The target is a dehydrogenase from Oceanospirillaceae.

Target sequence: MTDFYTYHLNLMKLAYNNLIKQPPFNDPAISADDAEFLEQFEALTKGFEKNETWAYEEGQLILSRLVRAYPHLVHLVARDLFWLFGGDCLHHMADEELERFAELDEARAEAERKGEPFDYLSERTRRFN

Starting binder sequence: MSIIERLEEMAKNEPESDRQPALKIIDLVKERFGDGDADPEEVYEFVKENSHLANSYIFRRLKKAIFSN

Modelled complex:
């Protein structure tokens, strides 16, 4: 069973681990700007792990920067994270995709209201296939 | 119901983890527009300016409450 929090945290960790393997982030002579992006992404993961409210603002900013500055790496970051952080990030998502995420989150919220467990990973897999 | 009443009713029906971010945004709406009715389009534009305070699920719920009849 993978709850909503753990599911998204795992996606953030996966994205970070994949990004550090790619140019320009794998270059020993990494620029200060590129290093700052990685530090911000790592800080986002830690802030989200601690349930810090500032993490949502930071996530929106980081994903916007990814799209503008590193478009060749956008595919390494799950669409779920674009949905999670919202704001301008949603402009990169089709209406059908947005509706599927909204329906999934509505089902998660309903289970939480009832005090029932919700296997977010299983439900996400089922609803997107 | 007034727009504020709709927003507050929506927040009461949300899980605990989602309720606090929703209430924070609703408090900002009340500070900006007062406790009465307001133009739904103006309220929604203001809520979007505060998208950084919560996840997309909550903002979608707020939007539905703002424009509900």
């Amino acid at each position: 069973m993978t709850d909503f929090y753990t599911y998204h945290l795992n996606l953030m960790k996966l994205a970070y681990n994949n990004l550090i393997k790619q140019p320009p982030f794998n270059d020993p002579a990494i620029s200060a700007d590129d290093a700052e992006f990685l530090e911000q992404f790592e800080a986002l993961t830690k802030g989200f792990e601690k349930n810090e409210t500032w993490a949502y603002e930071e996530g929106q900013l980081i994903l916007s920067r990814l799209v503008r500055a590193y478009p060749h790496l956008v595919h390494l970051v799950a669409r779920d994270l674009f949905w999670l952080f919202g704001g301008d990030c949603l402009h990169h998502m089709a209406d059908e995709e947005l509706e599927r995420f909204a329906e999934l989150d509505e089902a998660r919220a309903e289970a939480e209201r009832k005090g029932e467990p919700f296997d977010y990973l299983s439900e996400r897999t089922r609803r997107f296939n | 119901m007034s727009i504020i009443e709709r927003l507050e009713e929506m927040a009461k029906n949300e899980p605990e983890s989602d309720r606090q971010p929703a209430l924070k945004i609703i408090d900002l709406v009340k500070e900006r527009f007062g406790d009465g009715d307001a133009d739904p389009e103006e309220v929604y534009e203001f809520v979007k300016e505060n998208s950084h305070l919560a996840n997309s699920y909550i903002f979608r719920r707020l939007k539905k409450a703002i424009f509900s009849n």

All structures and binding effects described here are computed, and only experiments could confirm them.

## Ala54Val

Ala54Val, in the binder loop just before helix 4, ranks better than the starting design. The alanine only grazes target Tyr56, and the valine has no consistent partner. Elsewhere, the hydrogen bond from the binder's Ser51 backbone to target Gln60 disappears, as do binder Ser56's bond to the target Gly86 backbone and binder Lys64's salt bridge with target Glu106. The contacts do not explain the gain, but Val54 joins the baseline.

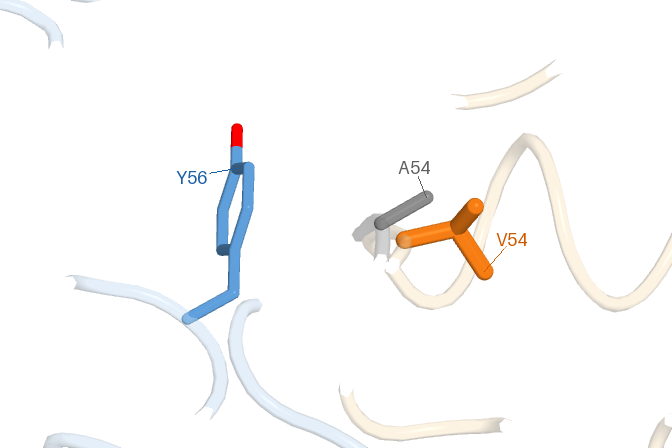
Ala54Val beside target Tyr56, with the old side chain in gray, the new one in orange and target residues in blue. Here and below, any dashes link polar atoms that lie close in one sampled model; some don't hold up in repeat predictions, and the text doesn't count them.

## Pro15Ser

Predicted affinity is higher with Pro15Ser, in the loop before binder helix 2. The proline rests against target Ala109, Glu112 and Arg113. Serine touches only Glu112 but hydrogen-bonds to it, and a donor probably suits this charged helix face better than a nonpolar ring does. Ser15 is carried forward.

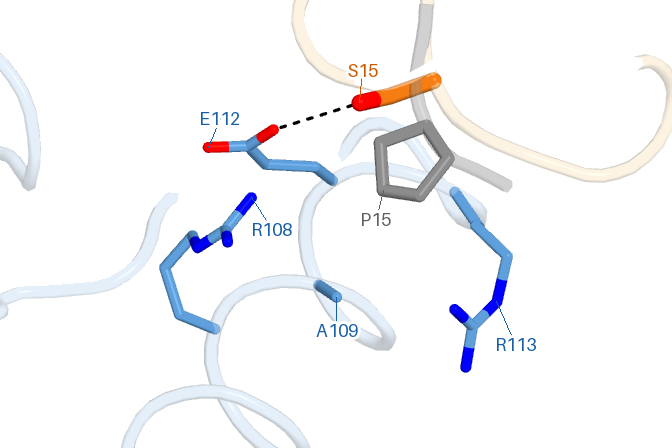
Pro15Ser with target Arg108, Ala109, Glu112 and Arg113.

## Gln20Lys

Gln20Lys, in binder helix 2, is predicted to be harmless, ranking about level with the baseline. Neither side chain keeps a contact with the target, so the added charge has little to act on. Neighbouring binder Pro21 comes to rest against target Thr53, to no evident benefit. The baseline keeps Gln20.

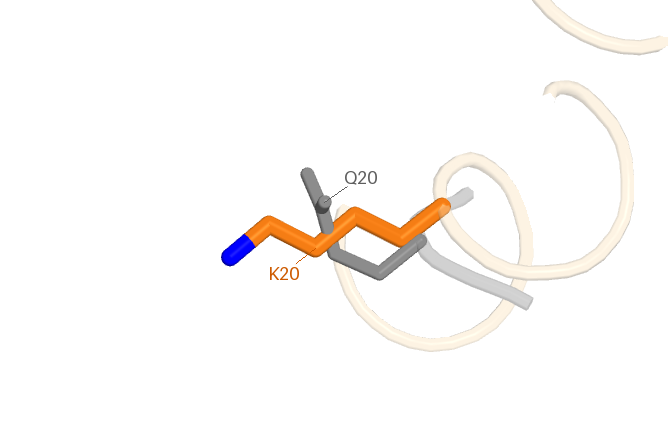
Gln20Lys, with no target residue near enough to be drawn.

## Arg60Gln

The Arg60Gln variant ranks far worse. From binder helix 4, the arginine lies against target Trp83 and Ala102, whereas the shorter glutamine reaches only Trp83. Binder Arg61 also ends up near target Arg113, bringing like charges together. Both length and charge may matter here, since the arginine is near acidic target Glu99 and forms a salt bridge with it in the starting design. Arg60 stays.

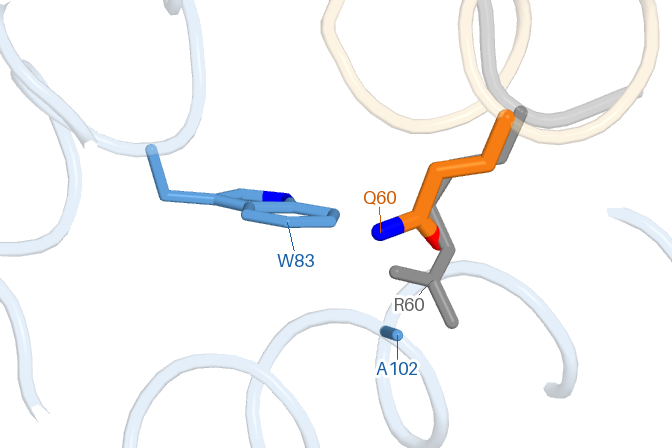
Arg60Gln with target Trp83 and Ala102.

## Asp18Glu

By the model, Asp18Glu in binder helix 2 makes binding much less likely. Either acid forms a salt bridge with target Arg108 while sitting close to the like charge of target Glu112. What changes is next door, where binder Ser17 loses its hydrogen bond to Glu112. The extra methylene may disturb a closely fitted polar cluster, and the aspartate is retained.

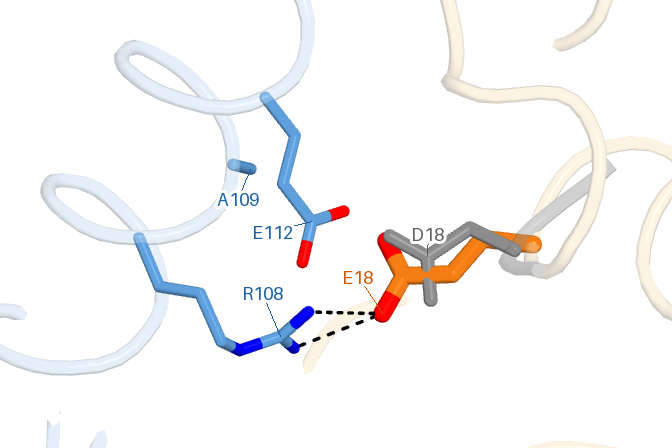
Asp18Glu with target Arg108, Ala109 and Glu112.

## Ser56Pro

Ser56Pro, at the start of binder helix 4, is predicted to be very harmful. The serine sits against target Trp83 and hydrogen-bonds to its backbone, while its own main chain bonds to that of target Leu84. With proline, the model finds no reliable placement for the binder. Proline has neither a hydroxyl nor a backbone NH, so it probably cannot sustain this arrangement. Ser56 remains.

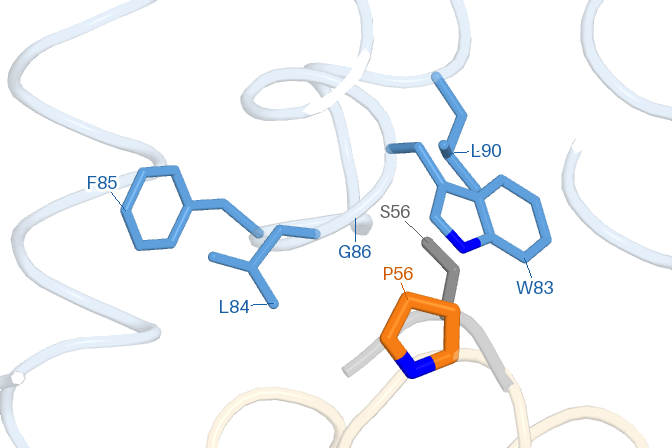
Ser56Pro with target Trp83, Leu84, Phe85, Gly86 and Leu90.

## Val54Ala

Putting the original residue back with Val54Ala lowers predicted affinity. In the present baseline, the valine brushes target Tyr56 and Phe85. Alanine brushes only the tyrosine, and binder Asn55 loses its hydrogen bond to that same residue. The branched side chain may help position the loop and its neighbour more than it contributes by direct contact. Val54 is kept.

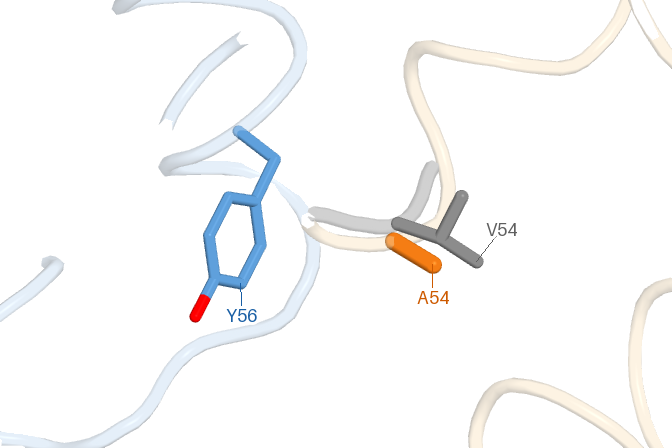
Val54Ala beside target Tyr56.

## Ser56Gln

Ser56Gln ranks worse than the baseline. Glutamine preserves the main-chain bond to target Leu84 and the contact with target Trp83, and extends to target Leu90. It gives up the serine's hydrogen bond to the Trp83 backbone, however. Being polar seems insufficient when the donor sits at the end of a longer side chain, and the substitution is dropped.

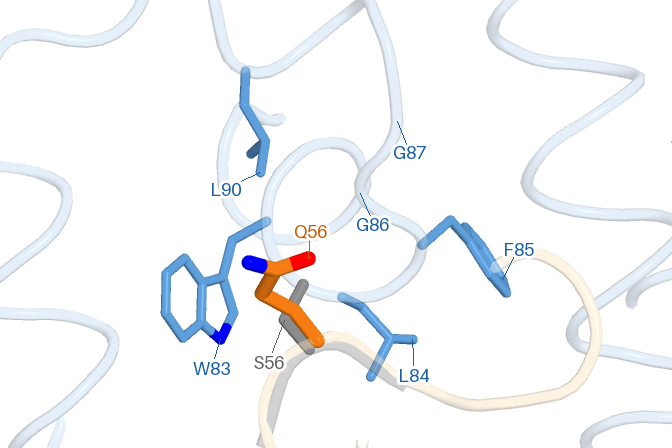
Ser56Gln with target Trp83, Leu84, Phe85, Gly86, Gly87 and Leu90.

## Ser15Arg

With Ser15Arg, predicted affinity is far lower. The serine touches and hydrogen-bonds to target Glu112, while the arginine variant has no dependable bound arrangement. Arginine could in principle pair with that glutamate, but target Arg108 and Arg113 flank the site, so bulk and charge repulsion are plausible causes. The baseline keeps Ser15.

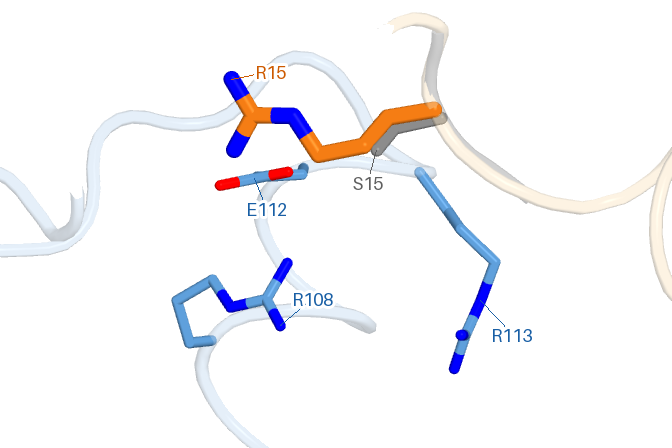
Ser15Arg laid onto the earlier design's pose, with target Arg108, Glu112 and Arg113.

## Tyr57His

Tyr57His, in binder helix 4, leaves the design much less likely to bind, by the model. The tyrosine lies across target Asp105, Glu106 and Ala109 and hydrogen-bonds to target Arg113. With histidine, the binder's position becomes uncertain. The smaller ring probably cannot both cover this stretch of helix and reach the arginine, so Tyr57 stays.

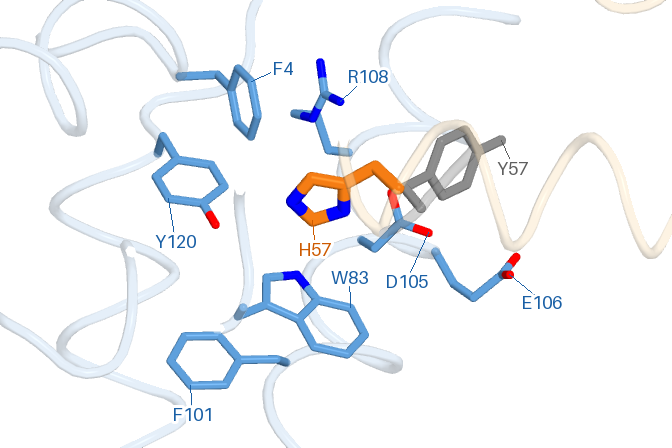
Tyr57His with nearby target residues, including Trp83, Asp105, Glu106 and Arg108.

## Tyr57Arg

Tyr57Arg also ranks far worse, and again no convincing complex emerges. A positive charge might seem suited to target Asp105 and Glu106, but it would also approach target Arg113, the tyrosine's hydrogen-bond partner. Together with the histidine result, this suggests that the site favors a broad, neutral ring with a hydroxyl at its tip. The baseline is unchanged.

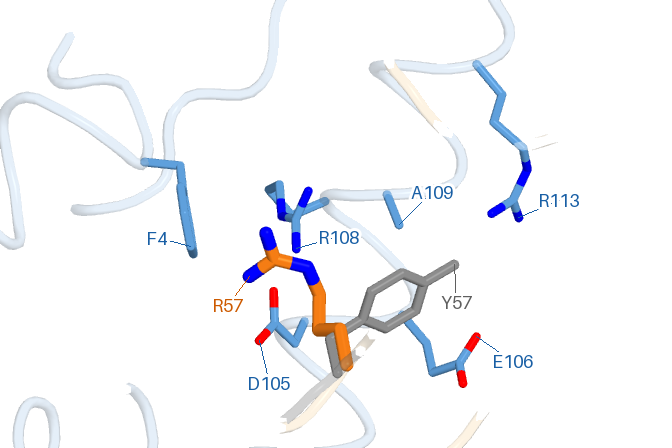
Tyr57Arg laid onto the earlier design's pose, with target residues including Asp105, Glu106, Ala109 and Arg113.

## Ser56Tyr

The model predicts Ser56Tyr to be strongly harmful. The ring spreads over target Trp83, Gly86 and Leu90, and the main-chain bond to target Leu84 survives. Yet the hydrogen bond to the Trp83 backbone is gone, along with the one from binder Asn55 to target Tyr56. As with glutamine, extra surface apparently cannot replace a hydroxyl held close to the main chain. The serine is retained.

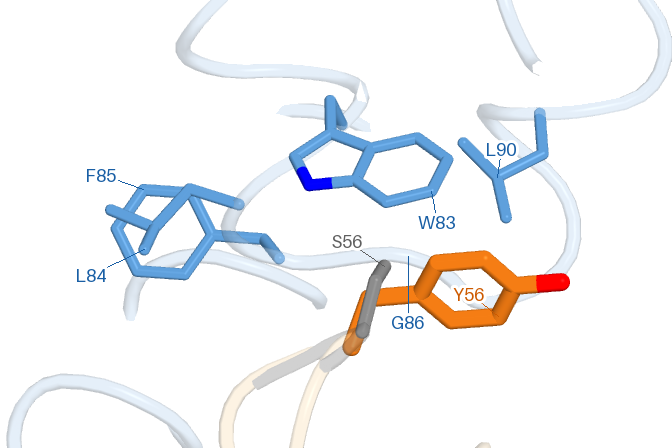
Ser56Tyr with target Trp83, Leu84, Phe85, Gly86 and Leu90.

## Val54Lys

Predicted affinity falls sharply with Val54Lys. Like valine, the lysine only skims target Tyr56 and Phe85, but binder Ser51 loses its hydrogen bond to target Gln60, and binder Asn55 loses its bond to target Tyr56. A long, charged side chain beside these aromatic rings may unsettle the loop that valine supports. Val54 stays in place.

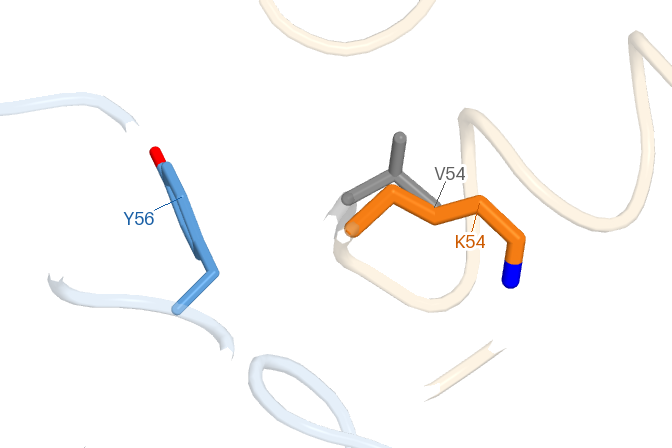
Val54Lys beside target Tyr56.

## Ser56Thr

Ser56Thr is predicted to be helpful. Threonine does what serine does, resting against target Trp83, hydrogen-bonding to its backbone and pairing main chains with target Leu84. Since the contacts are the same, they do not account for the gain, though the added methyl might fit more snugly or hold the hydroxyl in a useful orientation. Thr56 enters the baseline.

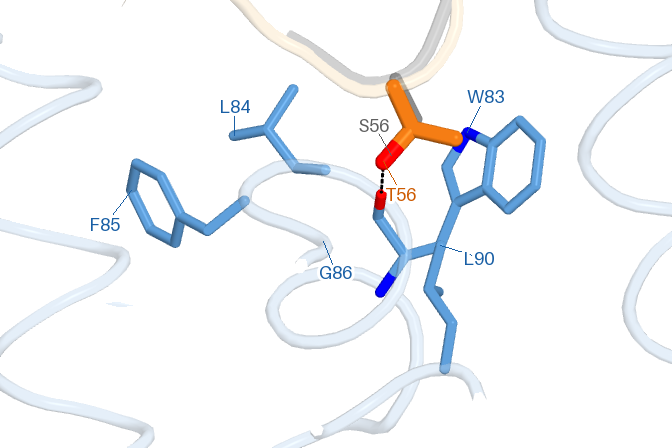
Ser56Thr with target Trp83, Leu84, Phe85, Gly86 and Leu90.

## Ser15Pro

Ser15Pro, which restores the starting residue, ranks worse. Proline again lies against target Ala109, Glu112 and Arg113 but cannot donate the serine's hydrogen bond to Glu112. Binder Asn55 also loses contact with target Leu84. The preference for serine therefore holds with Thr56 present, supporting the idea that the polar bond outweighs broader contact. Ser15 is kept.

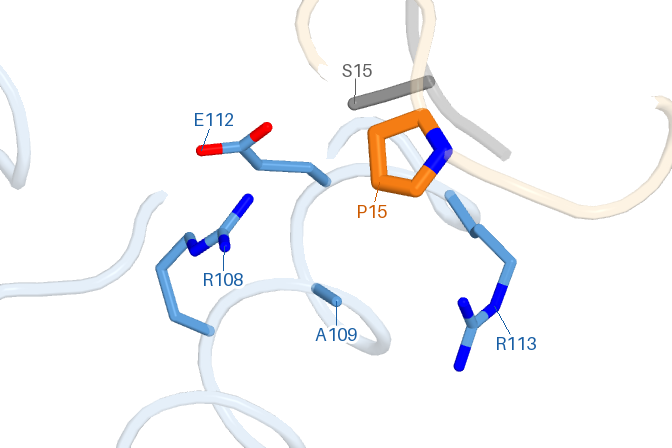
Ser15Pro with target Arg108, Ala109, Glu112 and Arg113.

## Thr56Ile

Binding becomes far less likely with Thr56Ile, according to the model, which can no longer place the binder reliably. Isoleucine is branched like threonine but has an ethyl group in place of the hydroxyl, so its side chain cannot hydrogen-bond to the target Trp83 backbone. Branching alone is evidently not enough, and the added bulk may also be unwelcome. Thr56 remains.

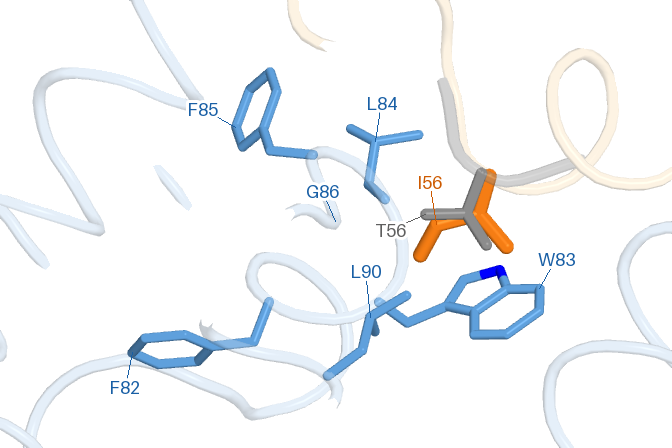
Thr56Ile laid onto the earlier design's pose, with target residues including Trp83, Leu84, Phe85 and Leu90.

## Asp18Gly

The Asp18Gly variant ranks far below the baseline and has no well-defined binding position. Removing the side chain would relieve any repulsion from target Glu112, but it also removes the salt bridge with target Arg108. That bridge probably matters more, although glycine may weaken binder helix 2 as well. Asp18 stays.

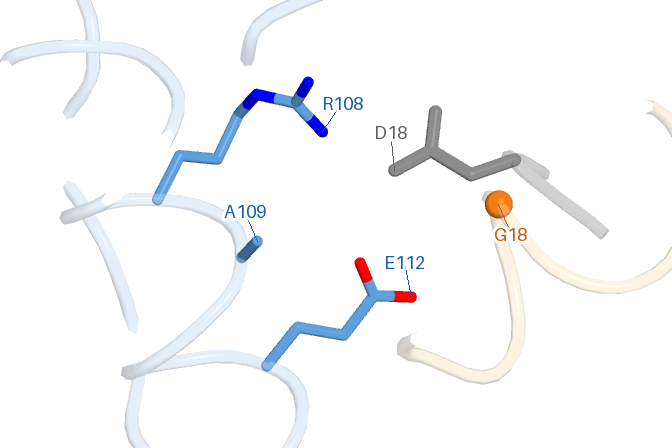
Asp18Gly with target Arg108, Ala109 and Glu112.

## Asp18Glu with Thr56 present

On the baseline that now carries Thr56, Asp18Glu is again predicted to be harmful, though less severely. Glutamate keeps both the salt bridge with target Arg108 and the proximity to target Glu112. This time the loss is farther away, in the salt bridge between binder Arg60 and target Glu99. The local contacts do not explain the drop, but the longer acid may shift how the binder sits. The aspartate is retained.

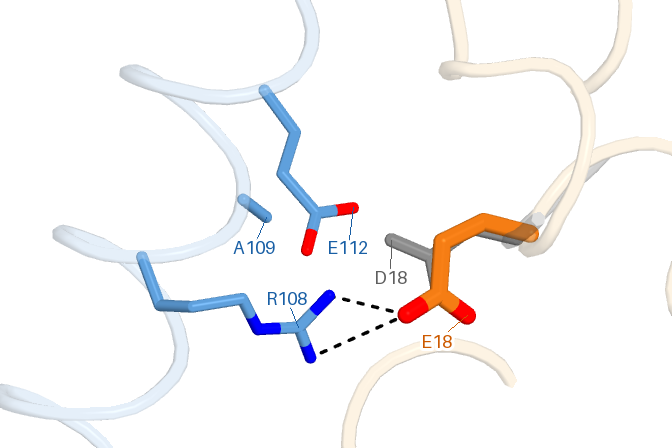
Asp18Glu with target Arg108, Ala109 and Glu112.

## What this target favors

The best design carries Pro15Ser/Ala54Val/Ser56Thr. It ranks far better than the start, and the model is confident of its interface.

Final binder sequence: MSIIERLEEMAKNESESDRQPALKIIDLVKERFGDGDADPEEVYEFVKENSHLVNTYIFRRLKKAIFSN

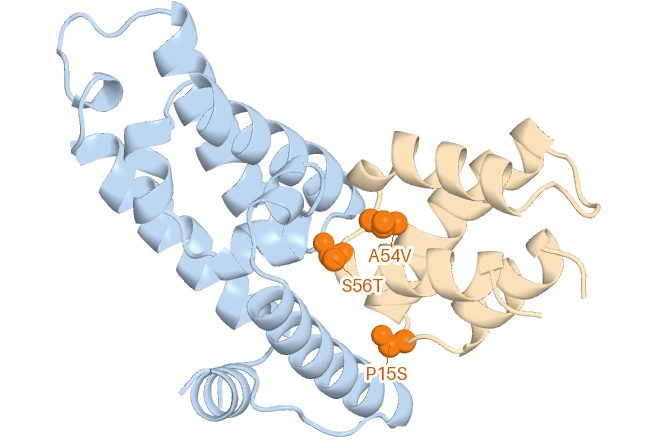
The final complex, with the target in pale blue, the binder in pale orange and side chains that differ from the start as orange spheres.

The predictions favor a binder anchored by helix 4. Binder position 56 needs a small hydroxyl side chain, threonine ahead of serine, to bond to the target Trp83 backbone while the main chain pairs with target Leu84. Position 57 favors tyrosine, which covers target Asp105, Glu106 and Ala109 and reaches target Arg113. Position 60 favors arginine, lying against target Trp83 and bridging to target Glu99.

Along the target's charged helix face, the model prefers short polar side chains: serine at binder position 15 for target Glu112, and aspartate at 18 for target Arg108. Binder Glu14 and Ser17 add bonds to target Arg113 and Glu112, respectively, but are untested by substitution. In the loop before helix 4, valine is preferred at 54, perhaps because it supports binder Ser51 and Asn55 in their bonds to target Gln60 and Tyr56.

The predictions argue against proline, isoleucine or long side chains at binder position 56, histidine or arginine at 57, and glutamine at 60. They also disfavor arginine or proline at 15, glutamate or glycine at 18, and lysine or alanine at 54. At positions 15 and 56 especially, touching more of the target does not make up for losing a well-placed hydrogen bond.